# Substitutions in a nanobody against peptide-methionine (R)-S-oxide reductase

The target was peptide-methionine (R)-S-oxide reductase, an enzyme that repairs oxidized methionine in proteins. Its site combined a helical patch (P45, L46, E49 and N53), the following loop (T56 to S61), and the aromatic loop residues W95, Y115 and W117. All structures and binding outcomes described here were computed rather than measured.

Target sequence: MKKSQFLLLFVSILSLAACAQESKQQENNYRFQKSEAEWKEQLSPLEYEVMRNEGTEKAFSGKYVNWNKEGVFICKACQNPLFDSETKFKSGTGWPSFYDVFNKGNVLLKEDQKYGWNRIEVECANCGSHLGHVFDDGPAPTGKRYCINSVALDFEEKK

Starting nanobody sequence: EVQLVESGGGLVQPGGSLRLSCTTSTSLSSLADVGWYRQAPGKQRELVASIINKRVPNYADSMKGRFTISRDNARNTVFLEMNNLTTEDTAVYYCNAETPKRNDGFGAYWGQGTQVTVSS

The predicted pose of the binder on its target:
């Protein structure tokens, strides 16, 4: 009887520790944070809707659809490097498309079921802004297509 | 399949106004991203105006202040009000709707277009 009571108490203590670990793993602290009111003041209405409310700009409307300069695409909101121009390709979709990210830690990937599909959202890891989606129909070497809103990007040209 | 039917085009004098209509075969309330594009002779098709997330209008820079996009979910209709028209606005105007697809991330539906001609 005493061994069984001790084992029940030990299991209860382990369960509390596991819950605490799960809570720590669920924290998403963006390195660059602003209030939504501050974001609305900084961003245009279209930029805010796309980057903070997961909107999508219309196909073929974006500055970077046919962009061919060499350099780095950065987050419009926080200047985090997101995509190297070398990974940009013409997908025919009407949005800028990339087969790889600048650095893996610079984006976050999240499940998105907004339209009843299981898509993978791409966010800026630094500020949490919505960038677009990633698909498995891209070219070699990665097979990935990062389909990104132009309004979520700015560009630093290579010298 | 979403079908889009444009109407309201025609001949108008410079400085005049037109209202284009686009009726959708599917409930408009189920379409998140709608808009108007145009194509002038010898030019590429370009965005004129859009409504994204059913609520945020967006305009090409050259149309700001002259054109207004709106939607009427009860009539399944998207409108483009065009004011102070110039000869550079002469084009075929196309209604467009876009929605995500499972396999390629989007689907696009186009109307047949309506001609707008601005001429003295």

Numbering runs sequentially along each chain, with no antibody scheme applied. At the start, the binder's D33, Y37, L47, S50, I52, N96 and E98 surrounded target K58. CDR2 lay against the helical patch, while CDR3 reached the aromatic residues. All substitutions were in the binder, and each trial was built on the running best.

## Trial 1: N53L + F106Y

With N53L + F106Y, the modelled interface deteriorated sharply, and the binder could not be placed with confidence. Binder N53 in CDR2 had hydrogen-bonded to target E49 and the backbone of target N53, which a leucine side chain cannot do. F106 in CDR3 had rested against target W95, and tyrosine kept its ring. Losing the amide seemed the likelier cause, although this pair alone could not establish that.

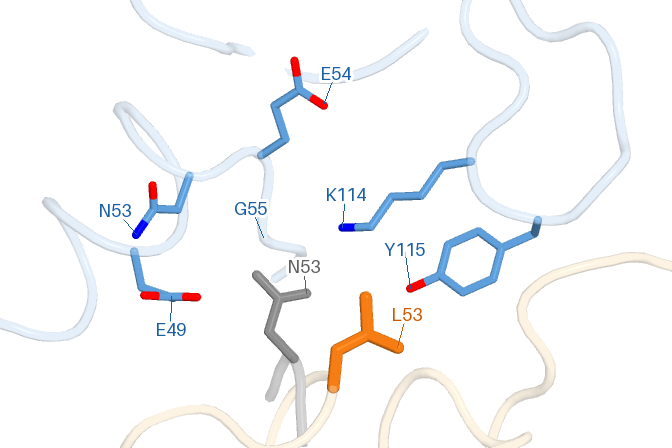
N53L is overlaid on the earlier pose near target E49, N53 and K114, with the old side chain gray, the new one orange and target residues blue. Only one of the repeated predictions is pictured each time, with dashes for its possible hydrogen bonds; some don't hold up in repeat predictions, and the text doesn't count them.

## Trial 2: G35D + R55P + N96D + D104S

G35D + R55P + N96D + D104S came out far behind in the prediction, with no reliable pose. Proline removed the salt bridge from CDR2's R55 to target E49. G35 in CDR1 had grazed target K58 and N96 in CDR3 had hydrogen-bonded to it, so new acids at both positions may have crowded negative charge beside binder E98. D104 in CDR3 had only brushed target D137 and R145. The effects could not be separated.

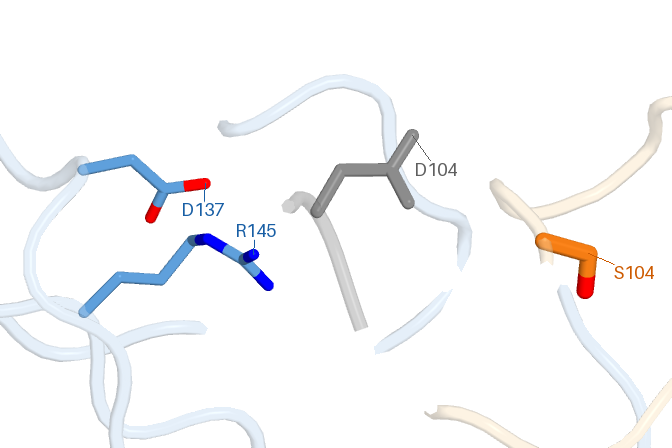
D104S is superimposed on the earlier pose beside target D137 and R145.

## Trial 3: D33E

The D33E variant was expected to be a much weaker binder, and its placement was uncertain. D33 in CDR1 had formed a backbone hydrogen bond with target K58. Glutamate kept both the backbone and the charge, so that contact does not explain the loss. Perhaps the longer side chain did not fit the close quarters around the lysine.

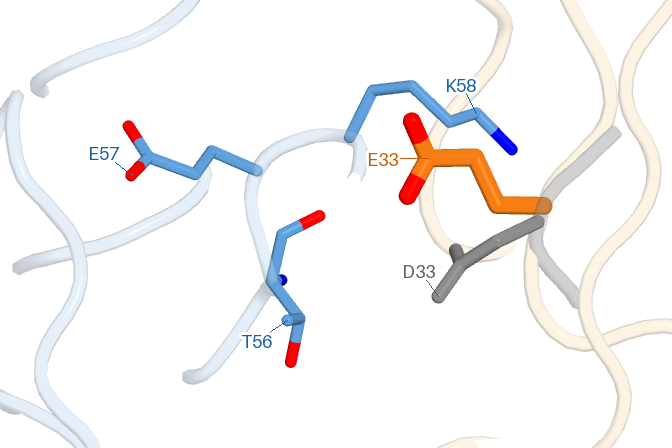
D33E is shown with target T56, E57 and K58.

## Trial 4: F106Y

F106Y on its own improved the modelled interface and became the running best. The ring stayed against target W95, while the tyrosine also packed against target T56 and hydrogen-bonded to it. Elsewhere, binder V56 gained contact with target P45. A ring with a polar tip appeared to suit this spot between a tryptophan and a threonine. The result also pointed to N53L as the harmful part of trial 1.

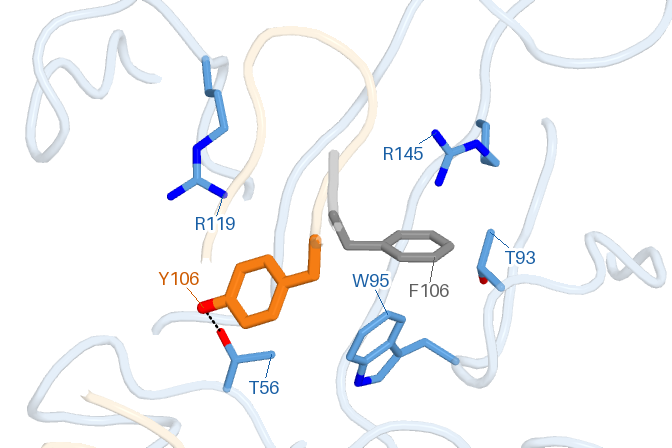
F106Y is shown among target T56, W95, R119 and R145.

## Trial 5: K101V + Y106G

The CDR3 pair K101V + Y106G came out behind in the prediction. K101 had made a backbone hydrogen bond to target W117, whereas valine only skimmed target R119. Glycine at 106 gave up the contacts with target T56 and W95. Binder N103 settled against target F135, but binder I52 lost its packing with target K58, and binder V56 with target P45. Removing the ring was a plausible, though unisolated, cause.

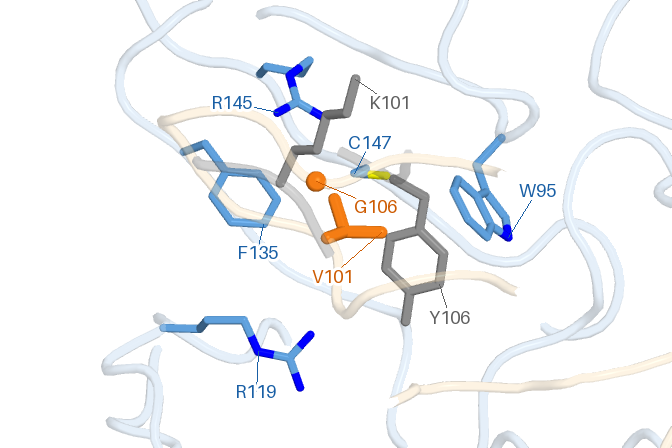
K101V + Y106G is shown near target W95, R119 and F135, with the old binder overlaid on the new pose.

## Trial 6: V56R + N103E

V56R + N103E was expected to bind far more weakly, and no dependable pose emerged. V56 in CDR2 had sat against target P45 and E49, while N103 in CDR3 had only marginal contact with target F135. Arginine might in principle pair with E49, but its long, charged side chain may have been a poor replacement for nonpolar packing. The new glutamate could also have contributed.

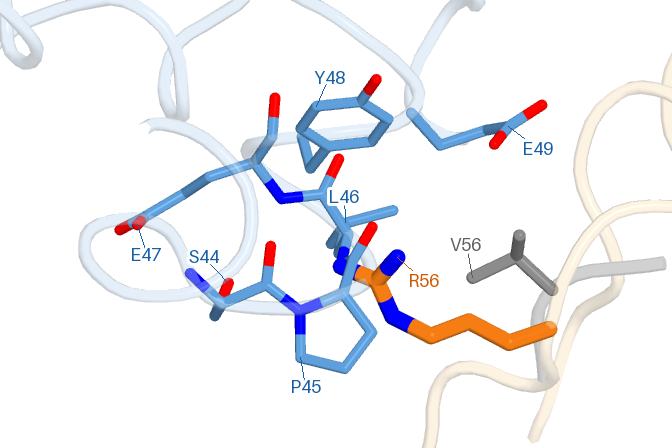
V56R is laid over the earlier pose beside target P45, L46 and E49.

## Trial 7: I52L + V56T

The modelled interface deteriorated badly with I52L + V56T, leaving the binder's position unresolved. I52 in CDR2 had bridged the helix and loop by touching target L46, E49 and K58, and leucine moved the side-chain branch point. Threonine kept the shape of V56 but introduced a hydroxyl where valine had met target P45. Both substitutions were conservative, which suggested that this patch was sensitive to shape, polarity or both.

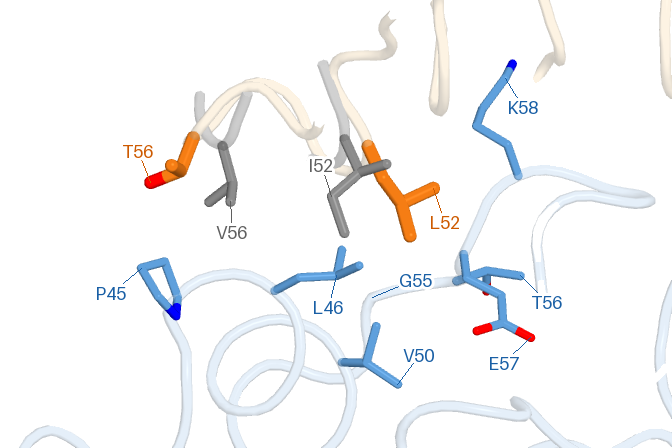
I52L + V56T is superimposed on the earlier pose near target P45, L46 and K58.

## Trial 8: N53Y + E98Q + R102S + Y106F

N53Y + E98Q + R102S + Y106F fell far behind in the prediction and gave no trustworthy pose. Tyrosine replaced the small amide that had bonded to target E49 and N53. In CDR3, glutamine removed the charge behind E98's salt bridge with target K58, and serine shortened the side chain that had lain against target W117. Y106F reversed the gain of trial 4, but the others could not be judged individually.

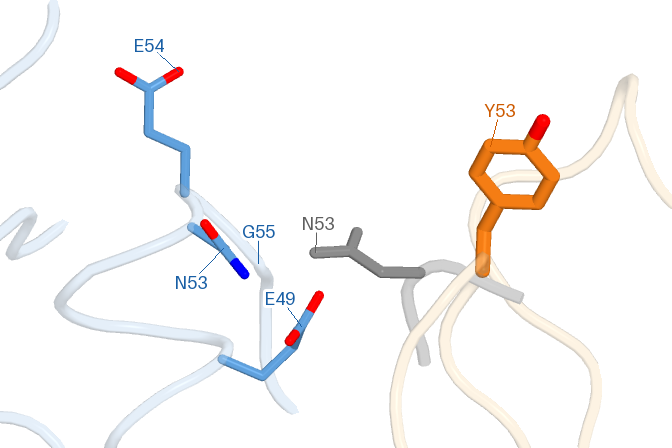
N53Y is overlaid on the earlier pose beside target E49, N53 and E54.

## Trial 9: K101Q + D104S

K101Q + D104S was expected to be a stronger binder and was carried forward as the running best. Q101 lost the backbone hydrogen bond to target W117 and only brushed W117 and R119. S104, like the aspartate, lightly touched target F135 and R145. Binder P100 gained packing against target W117, so the benefit may have come from CDR3 settling differently. Since the bond at 101 proved dispensable here, Y106G looked the likelier liability in trial 5.

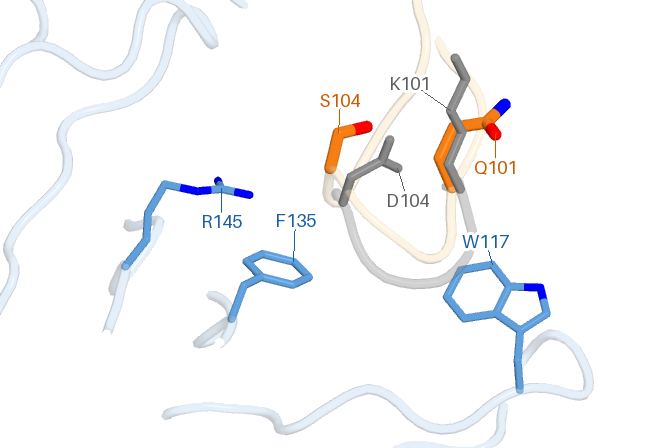
K101Q + D104S is shown with target W117, F135 and R145.

## Trial 10: G35Y + R55L + V56T + N96Y

With G35Y + R55L + V56T + N96Y, the design was expected to be a far weaker binder and could not be positioned reliably. Tyrosines at 35 and 96 added considerable bulk near target K58 and replaced the amide that had bonded to it, so crowding was plausible. Leucine removed R55's salt bridge to target E49, and threonine again added polarity beside target P45. No single substitution could be blamed.

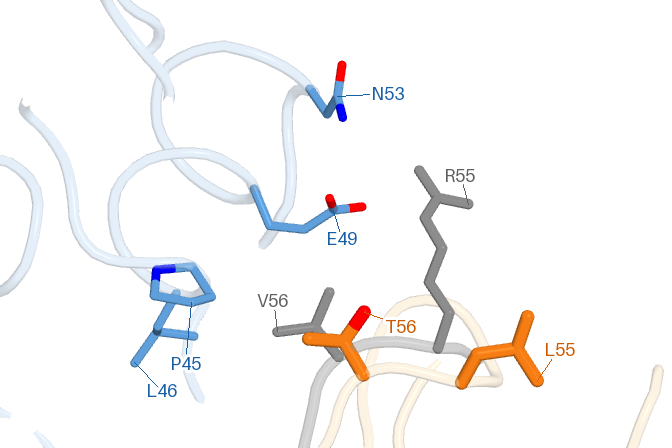
R55L + V56T is laid over the earlier pose near target P45, L46 and E49.

## Trial 11: S29F + L31I + V56F + E98D

S29F + L31I + V56F + E98D came out ahead in the prediction and became the running best. In CDR1, position 29 stayed clear of the target, while I31 made a new, faint contact with target Y115. F56 covered target L46 as well as P45 and E49, consistent with a broad ring suiting this partly nonpolar patch. The shorter D98 packed less against the target loop but kept the salt bridge to K58 and the hydrogen bond to the A59 backbone.

Binder I52 lost contact with target L46, and binder R55 lost its salt bridge to target E49, so neither contact was essential in this setting. The gain belonged to the set as a whole.

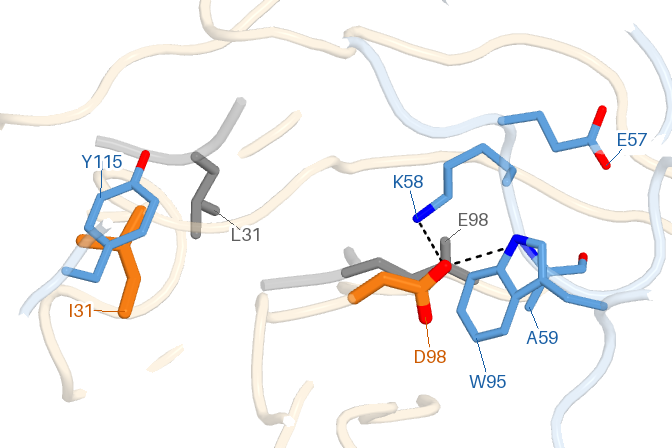
L31I + E98D is shown with target K58, A59, W95 and Y115.

## Trial 12: S50T + D98N

S50T + D98N made the modelled interface deteriorate severely, and no convincing pose was found. S50 in CDR2 had lain against target K58, where an added methyl group may have been hard to accommodate. Asparagine kept the size of D98 but could not form its salt bridge with K58. Either change could have disturbed the lysine's surroundings.

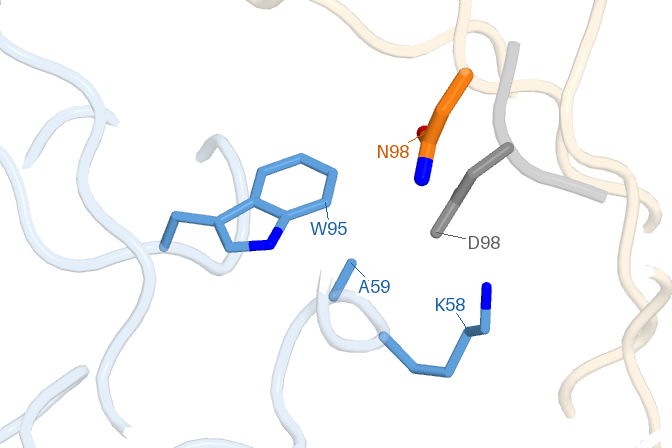
D98N is shown beside target K58, A59 and W95.

## Trial 13: P57K + G107Q

The modelled interface improved with P57K + G107Q, which became the running best. Neither position 57 in CDR2 nor position 107 in CDR3 touched the target consistently, before or after, so contacts do not explain the gain. Replacing proline and glycine changes backbone preferences, which might have affected the neighbouring binder residues F56 and Y106.

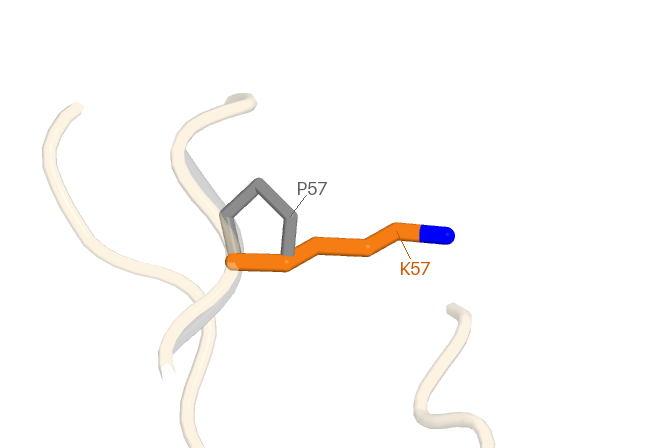
P57K is shown with no target residue near enough to be drawn.

## Trial 14: G35E + S50G + N53S + F56I

G35E + S50G + N53S + F56I finished far behind in the prediction, with its pose in doubt. Glutamate added bulk and charge near target K58, while glycine removed the serine side chain that had touched it. Binder N53 had by then been hydrogen-bonding to target K114 as well as E49 and the N53 backbone, a span probably too wide for serine. Isoleucine offered less surface than F56 to target P45, L46 and E49. Any of these could have contributed.

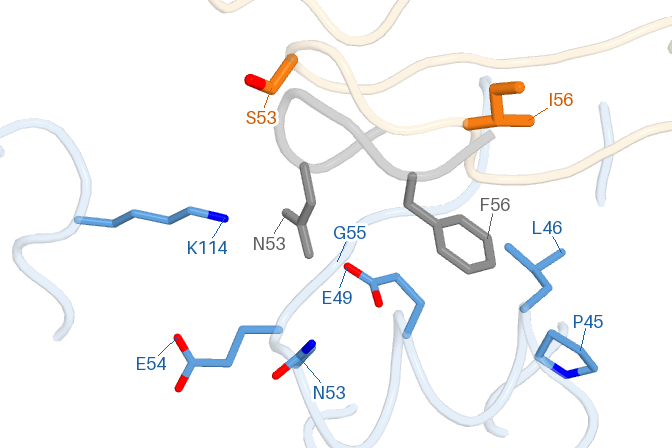
N53S + F56I is superimposed on the earlier pose near target P45, L46, E49, N53 and K114.

## Trial 15: N96R + D98G

N96R + D98G was expected to be a much weaker binder, and it adopted a different pose. N96 had hydrogen-bonded to target K58, whereas R96 bonded to the backbone of target Y115 and lay against W117. G98 lost the aspartate's contacts with target K58, A59 and W95. Removing an acid and adding a positive charge probably made the pocket inhospitable to the lysine, and the arginine's new contacts did not compensate.

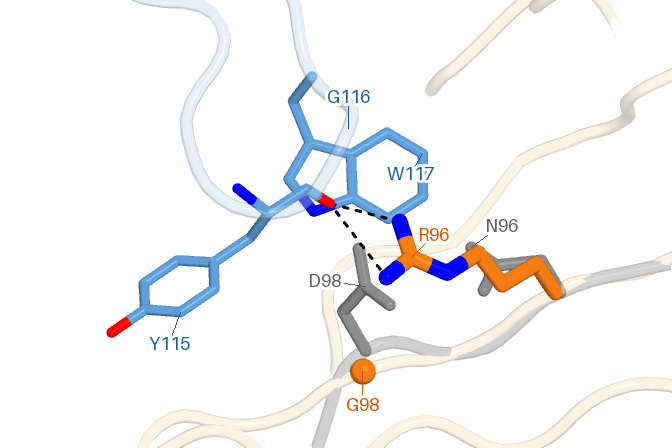
N96R + D98G is shown near target Y115, G116 and W117, with the old binder overlaid on the new pose.

## Trial 16: D98N + P100I

Under D98N + P100I, the modelled interface deteriorated greatly and the binder's placement was unreliable. Asparagine again removed the charge facing target K58. P100 in CDR3 had rested against target Y115 and W117, and isoleucine lacked its compact ring and backbone restraint. Every variant without an acid at 98 had fared far worse, which implicated the salt bridge, although each carried other substitutions.

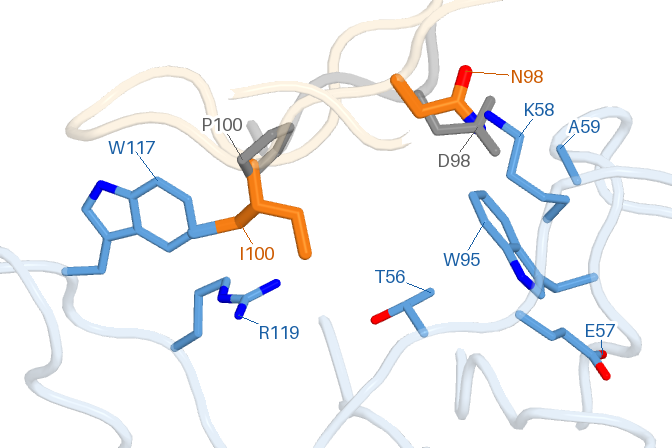
D98N + P100I is shown among target K58, A59, W95 and W117.

## The best design

The design from trial 13 was the best overall, carrying S29F + L31I + V56F + P57K + E98D + K101Q + D104S + F106Y + G107Q. It was expected to be a far stronger binder than the start, and its interface was predicted with confidence. In that model, binder S104 and G105 made backbone hydrogen bonds to target R145 and R119, respectively. Binder Y106 still packed against target T56 and W95, though without the hydrogen bond seen in trial 4.

Final nanobody sequence: EVQLVESGGGLVQPGGSLRLSCTTSTSLFSIADVGWYRQAPGKQRELVASIINKRFKNYADSMKGRFTISRDNARNTVFLEMNNLTTEDTAVYYCNADTPQRNSGYQAYWGQGTQVTVSS

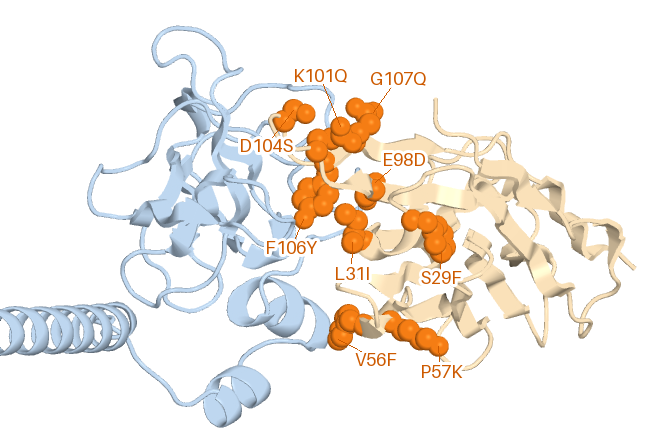
The final complex is shown with the target pale blue, the binder pale orange and side chains that differ from the start as orange spheres.

## What this target wants from a binder

The predictions favored a close-fitting pocket for target K58, with an acid at binder position 98, asparagine at 96, aspartate at 33 and small residues at 35 and 50. Framework residues Y37 and L47 completed the pocket but were never varied.

At the target's helical patch, the predictions favored the binder's N53 for hydrogen bonding, I52 for packing and a nonpolar residue at 56, phenylalanine in the best design. Against target W95 and T56 they favored tyrosine at binder 106, the only gain traced to a single substitution. The binder's I31, P100 and R102 supplied packing against target Y115 and W117.

The predictions argued against lengthening binder D33, neutralizing position 98, adding bulk or further charge around target K58, replacing binder N53, making position 56 polar or removing the ring at 106. Apart from D33E, these cautions rested on combined substitutions and remained inferences.